# Antibody Fv design against a RinA family phage transcriptional regulator

Target, a RinA family phage transcriptional regulator from Clostridia: MRLEPGWAVKTLEHYLYNYYDEIRKLHNIKKNIIEASPSQFQEAGGGGINHMSNPTELKGIKLASNKDIIEKEKWLKVVKDVIKNAEIHDKLSGTKYFMLINKKYFDELCEDQICEELHIERATYYVWKREILMMGINLATAIGLIKYDDFLKKSKTDKIKAG

Starting Fv, numbered sequentially along each chain: VH: EVKLVESGPELKKPGETVKISCKASGFTITDYFMNWVKQAPGKGLKWMGWIYPGYSITTYADDFKGRFAFSLETSASTAYLQINNLKNEDTATYFCARTESPPFGLDYWGQGTTLTVSS VL: DIVMTQAPATLSVTPGDRVSLSCRASQSINKFLYWYQQKSHESPRLLLKYASIPESGIPSRFSGSGSGSDFTLTINSVEPEDVGMYYCQNRYSSPYTFGGGTKLEIK

Here is the predicted structure of the unmutated complex.
């Protein structure tokens, strides 16, 4: 029986599939905030506007972006830690979790191709995929991306709405 | 600030043993993979392997299985490279370098330890 | 083992030139390619990660492209301080092999 929230699995897989793109987006978001800092534009001729009319607006933009940055950083940290834990698990247990991550999420191969290339059965593929995803769910829970209430017996009723 | 400081130059004779240290500061050494990289005089970089402190797991490239040993002293935040039964071909600069995880880049490097093996 | 082949072995250029350094993997490594710069008598430094994303503090004249097995490091306008060795590294799978390097020098 699956106990994790469906939205969390979807979000984790989004960051696994889009790891490079999300790293690049995060880099650009941070760069844009730094380059828009009041001191830079104030010196370049943004003028007195930054001293009176822009402080609240600029602060609001920074706060919203910081919240988005923090959440992205946490999910990207989860993916980094999933990859790290997969490599460790493979060394300790002789599995191929890291190569499954590469072939499924980075190379985006279909499951038939993955099973053929890793020399594993479909049953093994689904067991390994589940273990990899649970690593991420556990890590996300530990850093507050998923709360305990999200686990309470609503995984199958999430889409129905408790009504 | 992240730093990796390696031990000083070594002059050795064939058949001897050397132990090169790499002291880490500015980060928790048990969260990272410590890699070792060899560079013979006038030659390119050659990946030797890594050690992961949390489980004392090691990986050695084929050319470095046998006489080469990675180890850690976690309480001193120090990684070690030991080379036994030194040969003239071991003359090189040895770098330690860290990565957050194996598929990621080596973002911080030690300054290198020059080892000279000659009779 | 994944073999990394760099070309050319040596590039002699004039400051201001646009140069391209080639790195080819013997099999697909997706975007798990890293570029390092090593100046004379120094340790290497990470230039580009994931084939194309600059490390913090790297000048904008350095850019990278490629995915799969063919990668390029481009220096849009070479500065005298760019003299040194440039290495690519596979980090898709162990062993994490380096290319043989490209020496960049000023005429």
């Amino acid at each position: 029986m699956r106990l994790e929230p469906g939205w969390a699995v979807k979000t984790l897989e989004h960051y696994l599939y889009n790891y490079y793109d999300e790293i690049r987006k995060l880099h650009n978001i941070k760069k844009n905030i730094i380059e828009a800092s009041p001191s830079q534009f104030q010196e370049a001729g943004g003028g007195g506007i930054n001293h009176m009319s822009n402080p609240t607006e600029l602060k609001g933009i920074k706060l919203a972006s910081n919240k988005d940055i923090i959440e992205k950083e946490k999910w990207l940290k989860v993916v980094k830690d999933v990859i790290k834990n997969a490599e460790i698990h493979d060394k300790l247990s002789g599995t191929k979790y890291f190569m499954l991550i590469n072939k499924k999420y980075f190379d985006e191969l279909c499951e038939d191709q993955i099973c053929e290339e890793l020399h594993i059965e479909r049953a093994t593929y689904y067991v390994w995929k589940r273990e990899i995803l649970m690593m991420g769910i556990n890590l996300a829970t530990a850093i507050g991306l998923i709360k305990y209430d999200d686990f309470l017996k609503k995984s199958k009723t999430d889409k129905i709405k408790a009504g | 600030e992240v730093k990796l400081v390696e031990s000083g130059p070594e002059l050795k004779k064939p058949g001897e043993t050397v132990k090169i240290s790499c002291k880490a500061s500015g980060f928790t050494i048990t969260d990272y993979f410590m890699n070792w990289v060899k560079q013979a005089p006038g030659k390119g970089l050659k990946w030797m392997g890594w050690i992961y402190p949390g489980y004392s797991i090691t990986t050695y490239a084929d050319d470095f299985k046998g006489r080469f040993a990675f180890s850690l002293e976690t309480s001193a935040s120090t990684a070690y490279l030991q080379i036994n039964n030194l040969k003239n071909e071991d003359t090189a600069t040895y770098f330690c370098a860290r990565t957050e995880s194996p598929p990621f880049g080596l973002d911080y490097w030690g300054q290198g330890t020059t080892l000279t093996v000659s009779s | 083992d994944i073999v990394m082949t760099q070309a050319p072995a040596t590039l002699s250029v004039t400051p201001g030139d646009r140069v391209s350094l080639s790195c080819r993997a013997s099999q697909s490594i997706n975007k798990f390619l890293y570029w390092y710069q090593q100046k004379s008598h120094e340790s290497p430094r990470l230039l580009l990660k994931y084939a194309s994303i600059p490390e913090s503090g790297i000048p904008s004249r350095f850019s990278g492209s490629g995915s799969g097995s063919d990668f390029t490091l481009t220096i849009n306008s070479v500065e005298p301080e760019d003299v040194g060795m440039y290495y690519c590294q596979n980090r898709y799978s162990s062993p994490y092999t380096f290319g043989g390097g490209t020496k960049l020098e000023i005429k």

All structures and outcomes here are computed predictions, not laboratory measurements.

## Light-chain F32Q

Light-chain Phe32, in CDR-L1, packs against target Phe106. The prediction flags F32Q as a possible affinity gain. Gln32 lies against target Tyr20 instead, while light-chain Tyr50 loses its hydrogen bond to target Tyr19. A flexible, polar side chain may suit this spot beside a tyrosine better than a rigid ring. The replacement is carried forward.

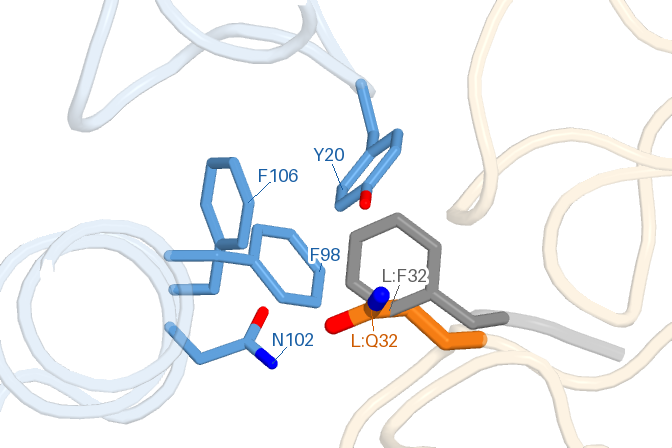
Light-chain F32Q, with the old side chain in gray, the new one in orange and target Tyr20, Phe98, Asn102 and Phe106 in blue. The close-ups each come from a single predicted structure, whose polar contacts are dashed; the text counts only contacts that most of the models share.

## Heavy-chain P103A

Heavy-chain Pro103, in CDR-H3, rests on target Ile83 and Phe98. Added to the best design so far, P103A seems favorable to predicted binding. Ala103 only grazes Ile83, so extra packing is an unlikely cause. Removing proline frees a backbone NH and may let the loop settle more comfortably. This replacement is also kept.

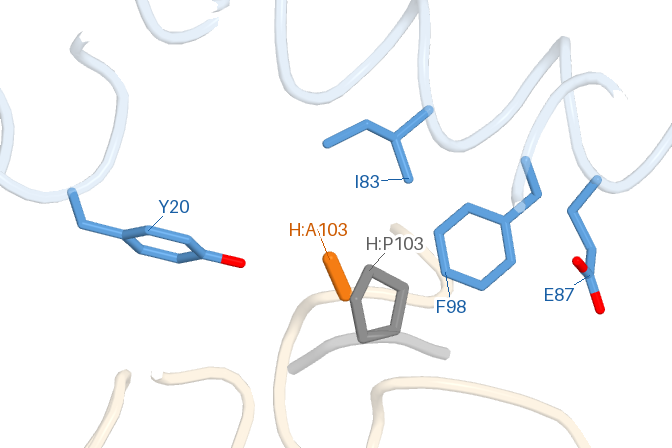
Heavy-chain P103A with target Tyr20, Ile83, Glu87 and Phe98.

## Heavy-chain S56G

Heavy-chain Ser56, in CDR-H2, has no lasting contact with the target. The model says S56G leaves the interface about as strong as before. Gly56 makes no steady contact either, which probably explains the indifference. The replacement is not adopted.

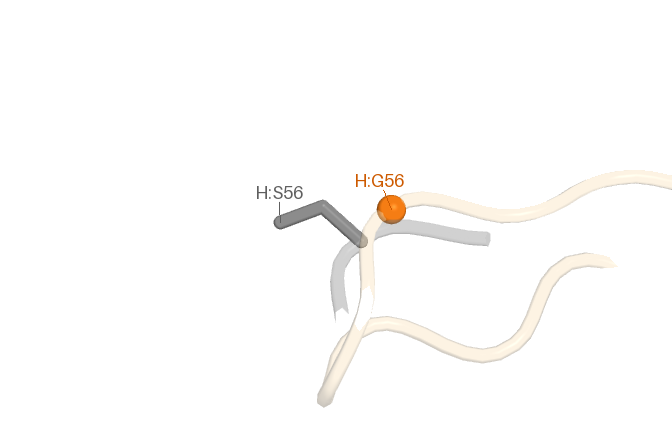
Heavy-chain S56G, with no target residue close enough to draw.

## Heavy-chain E100Y

Heavy-chain Glu100, in CDR-H3, packs and forms a salt bridge with target Lys80, close to the like charge of target Asp81. Introducing E100Y brings a large decline in predicted binding. The variant has no reliable pose from which to read contacts. Losing the salt bridge, and putting a bulky ring in its place, probably outweighs any relief from repulsion. Glu100 stays.

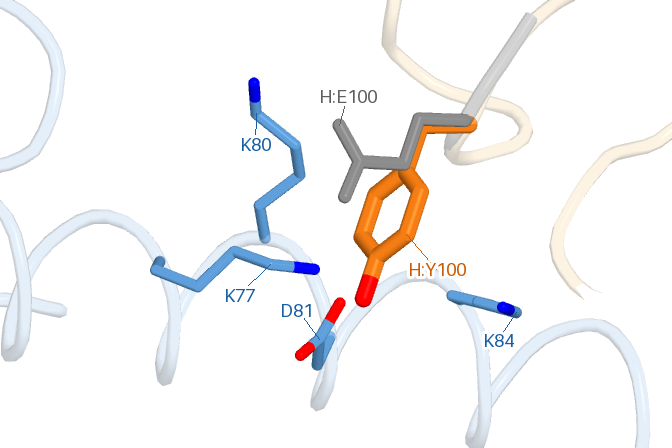
Heavy-chain E100Y laid onto the earlier pose, with target Lys77, Lys80, Asp81 and Lys84.

## Heavy-chain E100I + light-chain P54S + Y92N

Heavy-chain Glu100 pairs with target Lys80, and light-chain Pro54 touches target His27. Light-chain Tyr92, in CDR-L3, packs on target Met99 and Asn102 and hydrogen-bonds to Asn102 and Asp107. The trial is flagged for a possible large loss of predicted affinity, and is dropped. The complex cannot be placed confidently. Removing the acid again is a plausible cause, but so is losing the tyrosine ring.

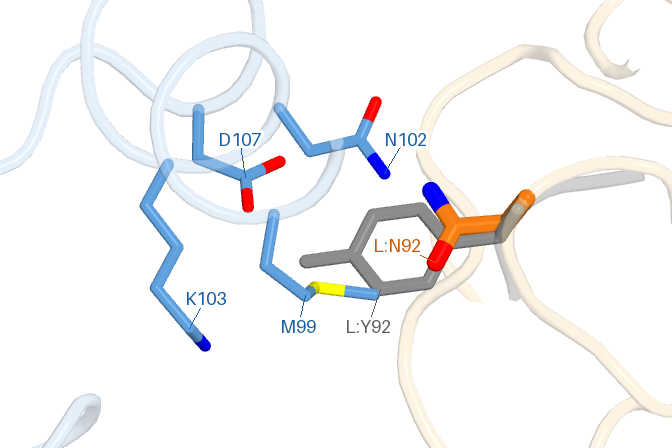
Light-chain Y92N laid onto the earlier pose, with target Met99, Asn102, Lys103 and Asp107.

## Light-chain I29V

Light-chain Ile29, in CDR-L1, does not steadily touch the target. I29V seems inconsequential for predicted binding and is not kept. Val29 also stays off the interface, and nearby contacts shift modestly. Trimming a methyl group probably changes the loop little.

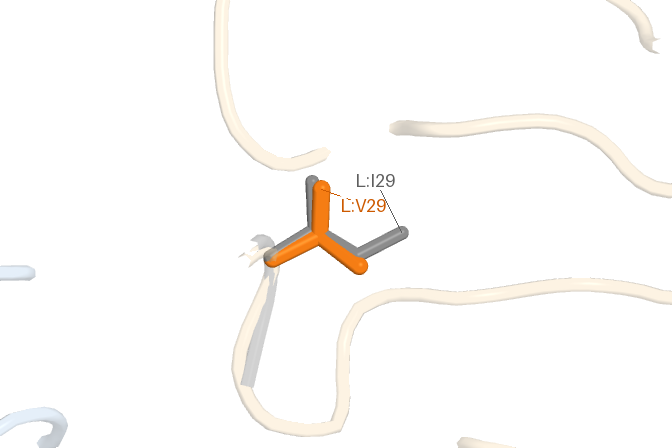
Light-chain I29V, with no target residue near enough to show.

## Light-chain N30L

Light-chain Asn30 hydrogen-bonds to target Asp107. According to the model, N30L weakens the interface. Leu30 packs against target Phe106 and Asp107 but cannot supply that bond, and light-chain Tyr92 loses its hydrogen bonds to target Asn102 and Asp107. The carboxylate apparently prefers polar partners to a hydrocarbon neighbor, so Asn30 stays.

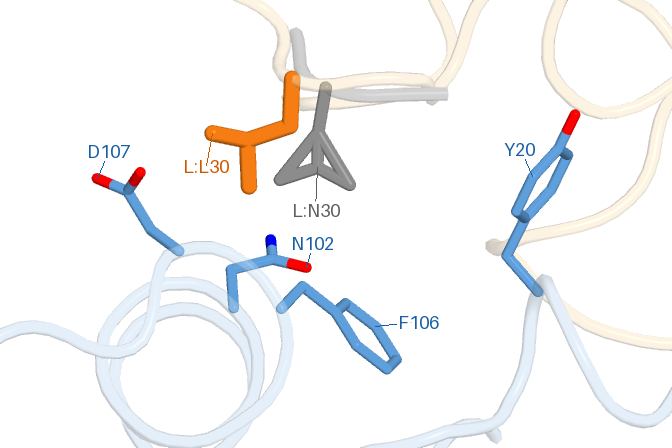
Light-chain N30L with target Tyr20, Asn102, Phe106 and Asp107.

## Heavy-chain Y52R + I57V + light-chain Y92F

In CDR-H2, heavy-chain Tyr52 covers target Lys84 and Ile88, and Ile57 meets target Ile88, Lys91 and Leu92. Light-chain Tyr92 contacts target Met99, Asn102 and Asp107. With these replacements comes a steep decline in predicted binding, and no dependable pose. Arg52 may be repelled by the lysines, and Phe92 lacks a hydroxyl to offer Asp107, but the effects cannot be separated. None is kept.

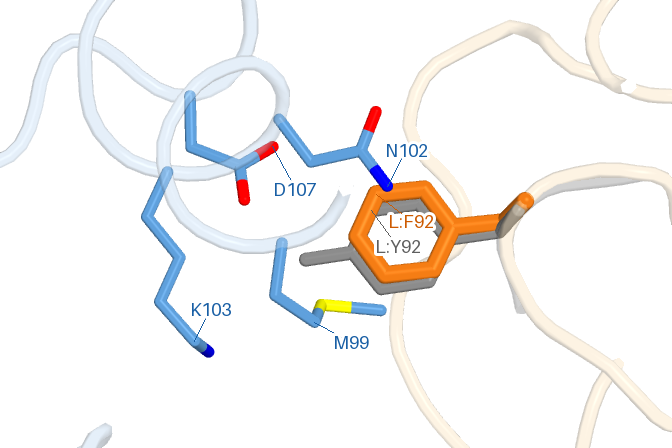
Light-chain Y92F laid onto the earlier pose, with target Met99, Asn102, Lys103 and Asp107.

## Heavy-chain F33V + light-chain S52G + R91G

Heavy-chain Phe33, in CDR-H1, packs on target Lys84 and Ile88. Light-chain Ser52 and Arg91 only brush target Arg24 and Phe98, respectively. The prediction flags this set as likely to leave affinity unchanged, and it is not adopted. Val33 and Gly52 lose steady contact, while Gly91 still grazes Phe98. Light-chain Asn30 gains a hydrogen bond to target Tyr20 and light-chain Tyr96 packs on Phe98, perhaps offsetting the packing lost by the heavy chain.

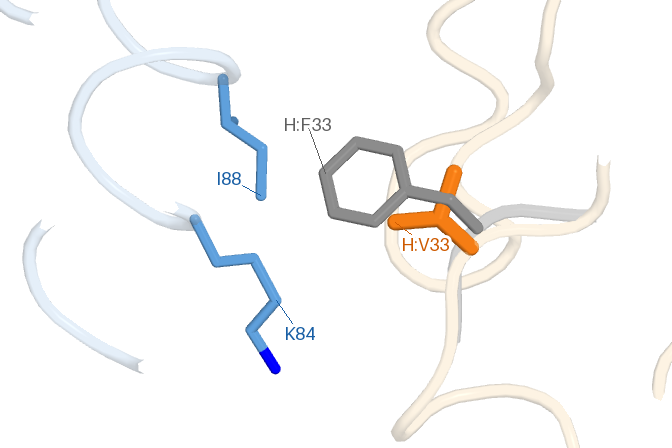
Heavy-chain F33V with target Lys84 and Ile88.

## Heavy-chain D31Y + F33G + light-chain Y96F

Heavy-chain Asp31 makes a backbone hydrogen bond with target Lys84, and Phe33 packs on Lys84 and Ile88. Light-chain Tyr96 hydrogen-bonds to target Glu87. The combination seems strongly unfavorable to predicted binding and is discarded. No trustworthy pose emerges. Removing an acid near lysine, a whole ring and a bonding hydroxyl together probably strips too much from this target helix.

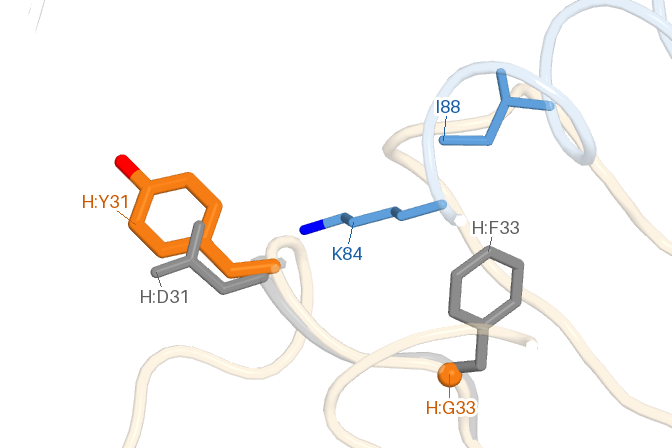
Heavy-chain D31Y + F33G laid onto the earlier pose, with target Lys84 and Ile88.

## Heavy-chain Y52M + E100D + light-chain I53L

Heavy-chain Tyr52 lies on target Lys84 and Ile88, heavy-chain Glu100 pairs with target Lys80, and light-chain Ile53 touches target Arg24 and His27. The model says these replacements leave interface strength about the same, and they are not carried forward. Met52 packs on target Ile88 and Lys91, Leu53 keeps only His27, and Asp100 forms salt bridges with both Lys80 and Lys84. The contrast with tyrosine and isoleucine at heavy-chain position 100 suggests that negative charge matters more there than length.

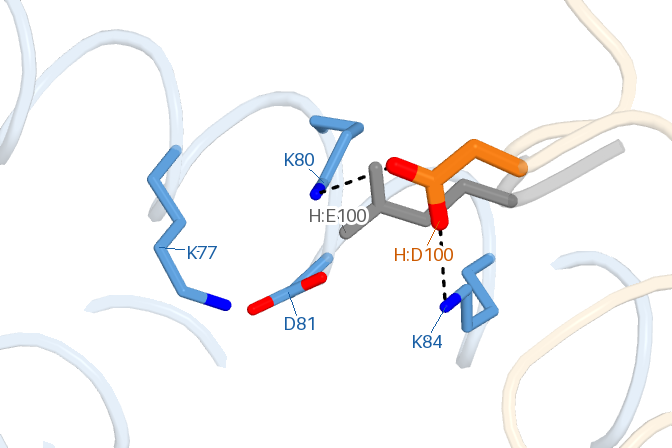
Heavy-chain E100D with target Lys77, Lys80, Asp81 and Lys84.

## Heavy-chain G54K + S56G + light-chain R91K

Heavy-chain Gly54 and Ser56 have no steady target contact, and light-chain Arg91 just reaches target Phe98. Introducing the three replacements improves predicted binding, and this becomes the best design so far. Lys54 and Gly56 stay off the target, Lys91 still only skims Phe98, and heavy-chain Ile57 leaves target Ile88. These contacts do not explain the gain. S56G alone is neutral, but no single replacement can be credited.

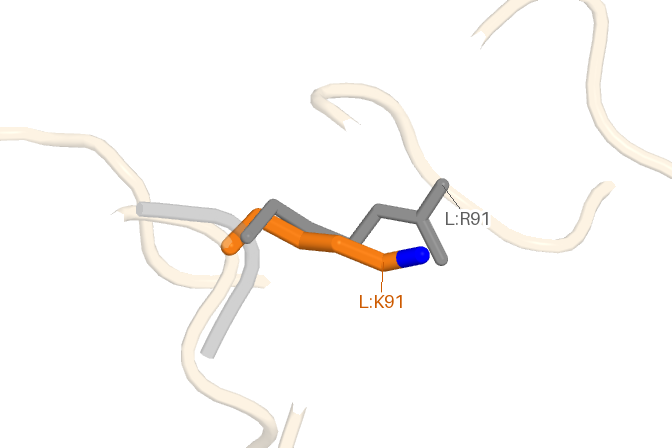
Light-chain R91K, with no target residue close enough to draw.

## Heavy-chain A103L

In the best design so far, heavy-chain Ala103 packs on target Phe98 and hydrogen-bonds through its backbone to target Glu87. A103L is flagged as a possible loss of predicted affinity. Leu103 reaches target Tyr19, Ile83 and Phe106, but the backbone bond disappears, as does the hydrogen bond from heavy-chain Ser101 to Glu87. Leucine's bulk probably displaces the loop. Ala103 stays, offering both small size and the backbone NH that proline lacks.

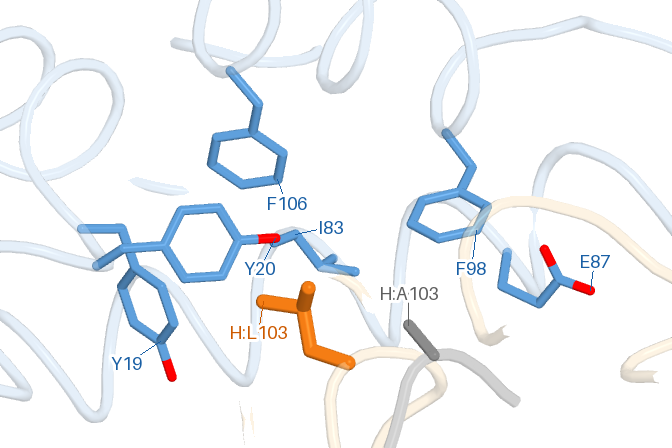
Heavy-chain A103L with target Tyr19, Ile83, Glu87, Phe98 and Phe106.

## Heavy-chain F33P + Y52R + T58Y

Heavy-chain Phe33 contacts target Lys84 and Ile88, Tyr52 contacts Ile88, and the Thr58 backbone hydrogen-bonds to target Lys91. Together, the replacements seem highly unfavorable to predicted binding and are dropped. The pose is too uncertain to interpret. Both rings over Ile88 are gone, and arginine again sits near lysines. Y52R is a suspect, although it is never tested alone.

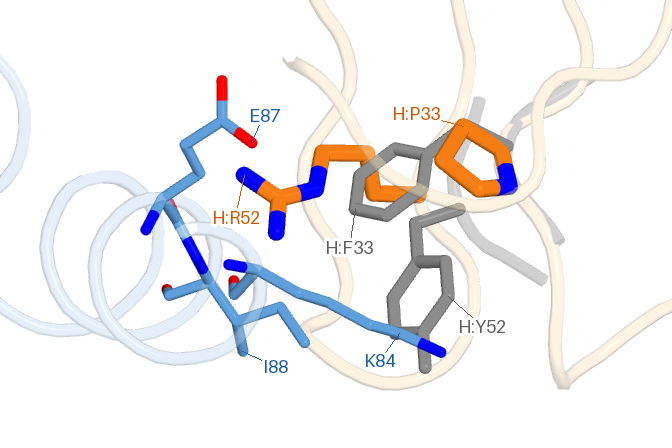
Heavy-chain Y52R + F33P laid onto the earlier pose, with target Lys84, Glu87 and Ile88.

## Heavy-chain W50Y

Heavy-chain Trp50 makes only glancing contact with target Lys91. The model says W50Y leaves the interface about as strong, and it is not adopted. Tyr50 touches Lys91 just as lightly. Heavy-chain Ile57 regains target Ile88 while heavy-chain Thr58 loses its bond to Lys91, possibly an even trade.

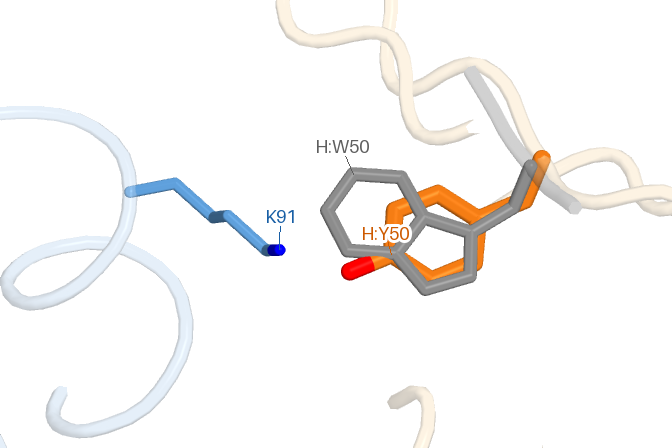
Heavy-chain W50Y with target Lys91.

## The resulting design and what the target wants

The best design overall carries heavy-chain G54K + S56G + P103A and light-chain F32Q + R91K. Its modelled interface is confident, and its predicted binding is far better than at the start.

Final sequence: VH: EVKLVESGPELKKPGETVKISCKASGFTITDYFMNWVKQAPGKGLKWMGWIYPKYGITTYADDFKGRFAFSLETSASTAYLQINNLKNEDTATYFCARTESPAFGLDYWGQGTTLTVSS VL: DIVMTQAPATLSVTPGDRVSLSCRASQSINKQLYWYQQKSHESPRLLLKYASIPESGIPSRFSGSGSGSDFTLTINSVEPEDVGMYYCQNKYSSPYTFGGGTKLEIK

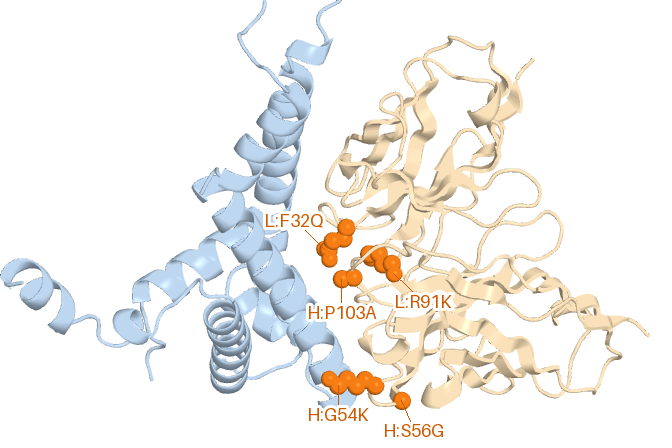
The whole final complex, with the target in pale blue, the binder in pale orange and side chains that differ from the start as orange spheres.

On the target helix running from Lys80 to Lys91, the predictions favor an acid at heavy-chain position 100, facing Lys80. They also favor a small, non-proline residue at heavy-chain 103, whose backbone joins heavy-chain Ser101 in bonding to target Glu87. Heavy-chain Phe33, Tyr52 and Tyr55 cover target Ile88, though valine at 33 and methionine at 52 are each tolerated within a combination.

From the light chain, the predictions favor polar side chains: Gln32, which in the final model hydrogen-bonds to target Tyr20 and Asn102, and Asn30, which bonds to target Asp107. Light-chain Tyr92 supplies packing and hydrogen bonds around target Met99, Asn102 and Asp107, and light-chain Tyr50 meets target Tyr19, Tyr20 and Ile23.

The predictions argue against losing the heavy-chain acid at 100 and against leucine at heavy-chain 103 or light-chain 30, where added packing comes at the cost of hydrogen bonds. Arginine at heavy-chain 52 and replacement of light-chain Tyr92 also look risky, on evidence from combined replacements only.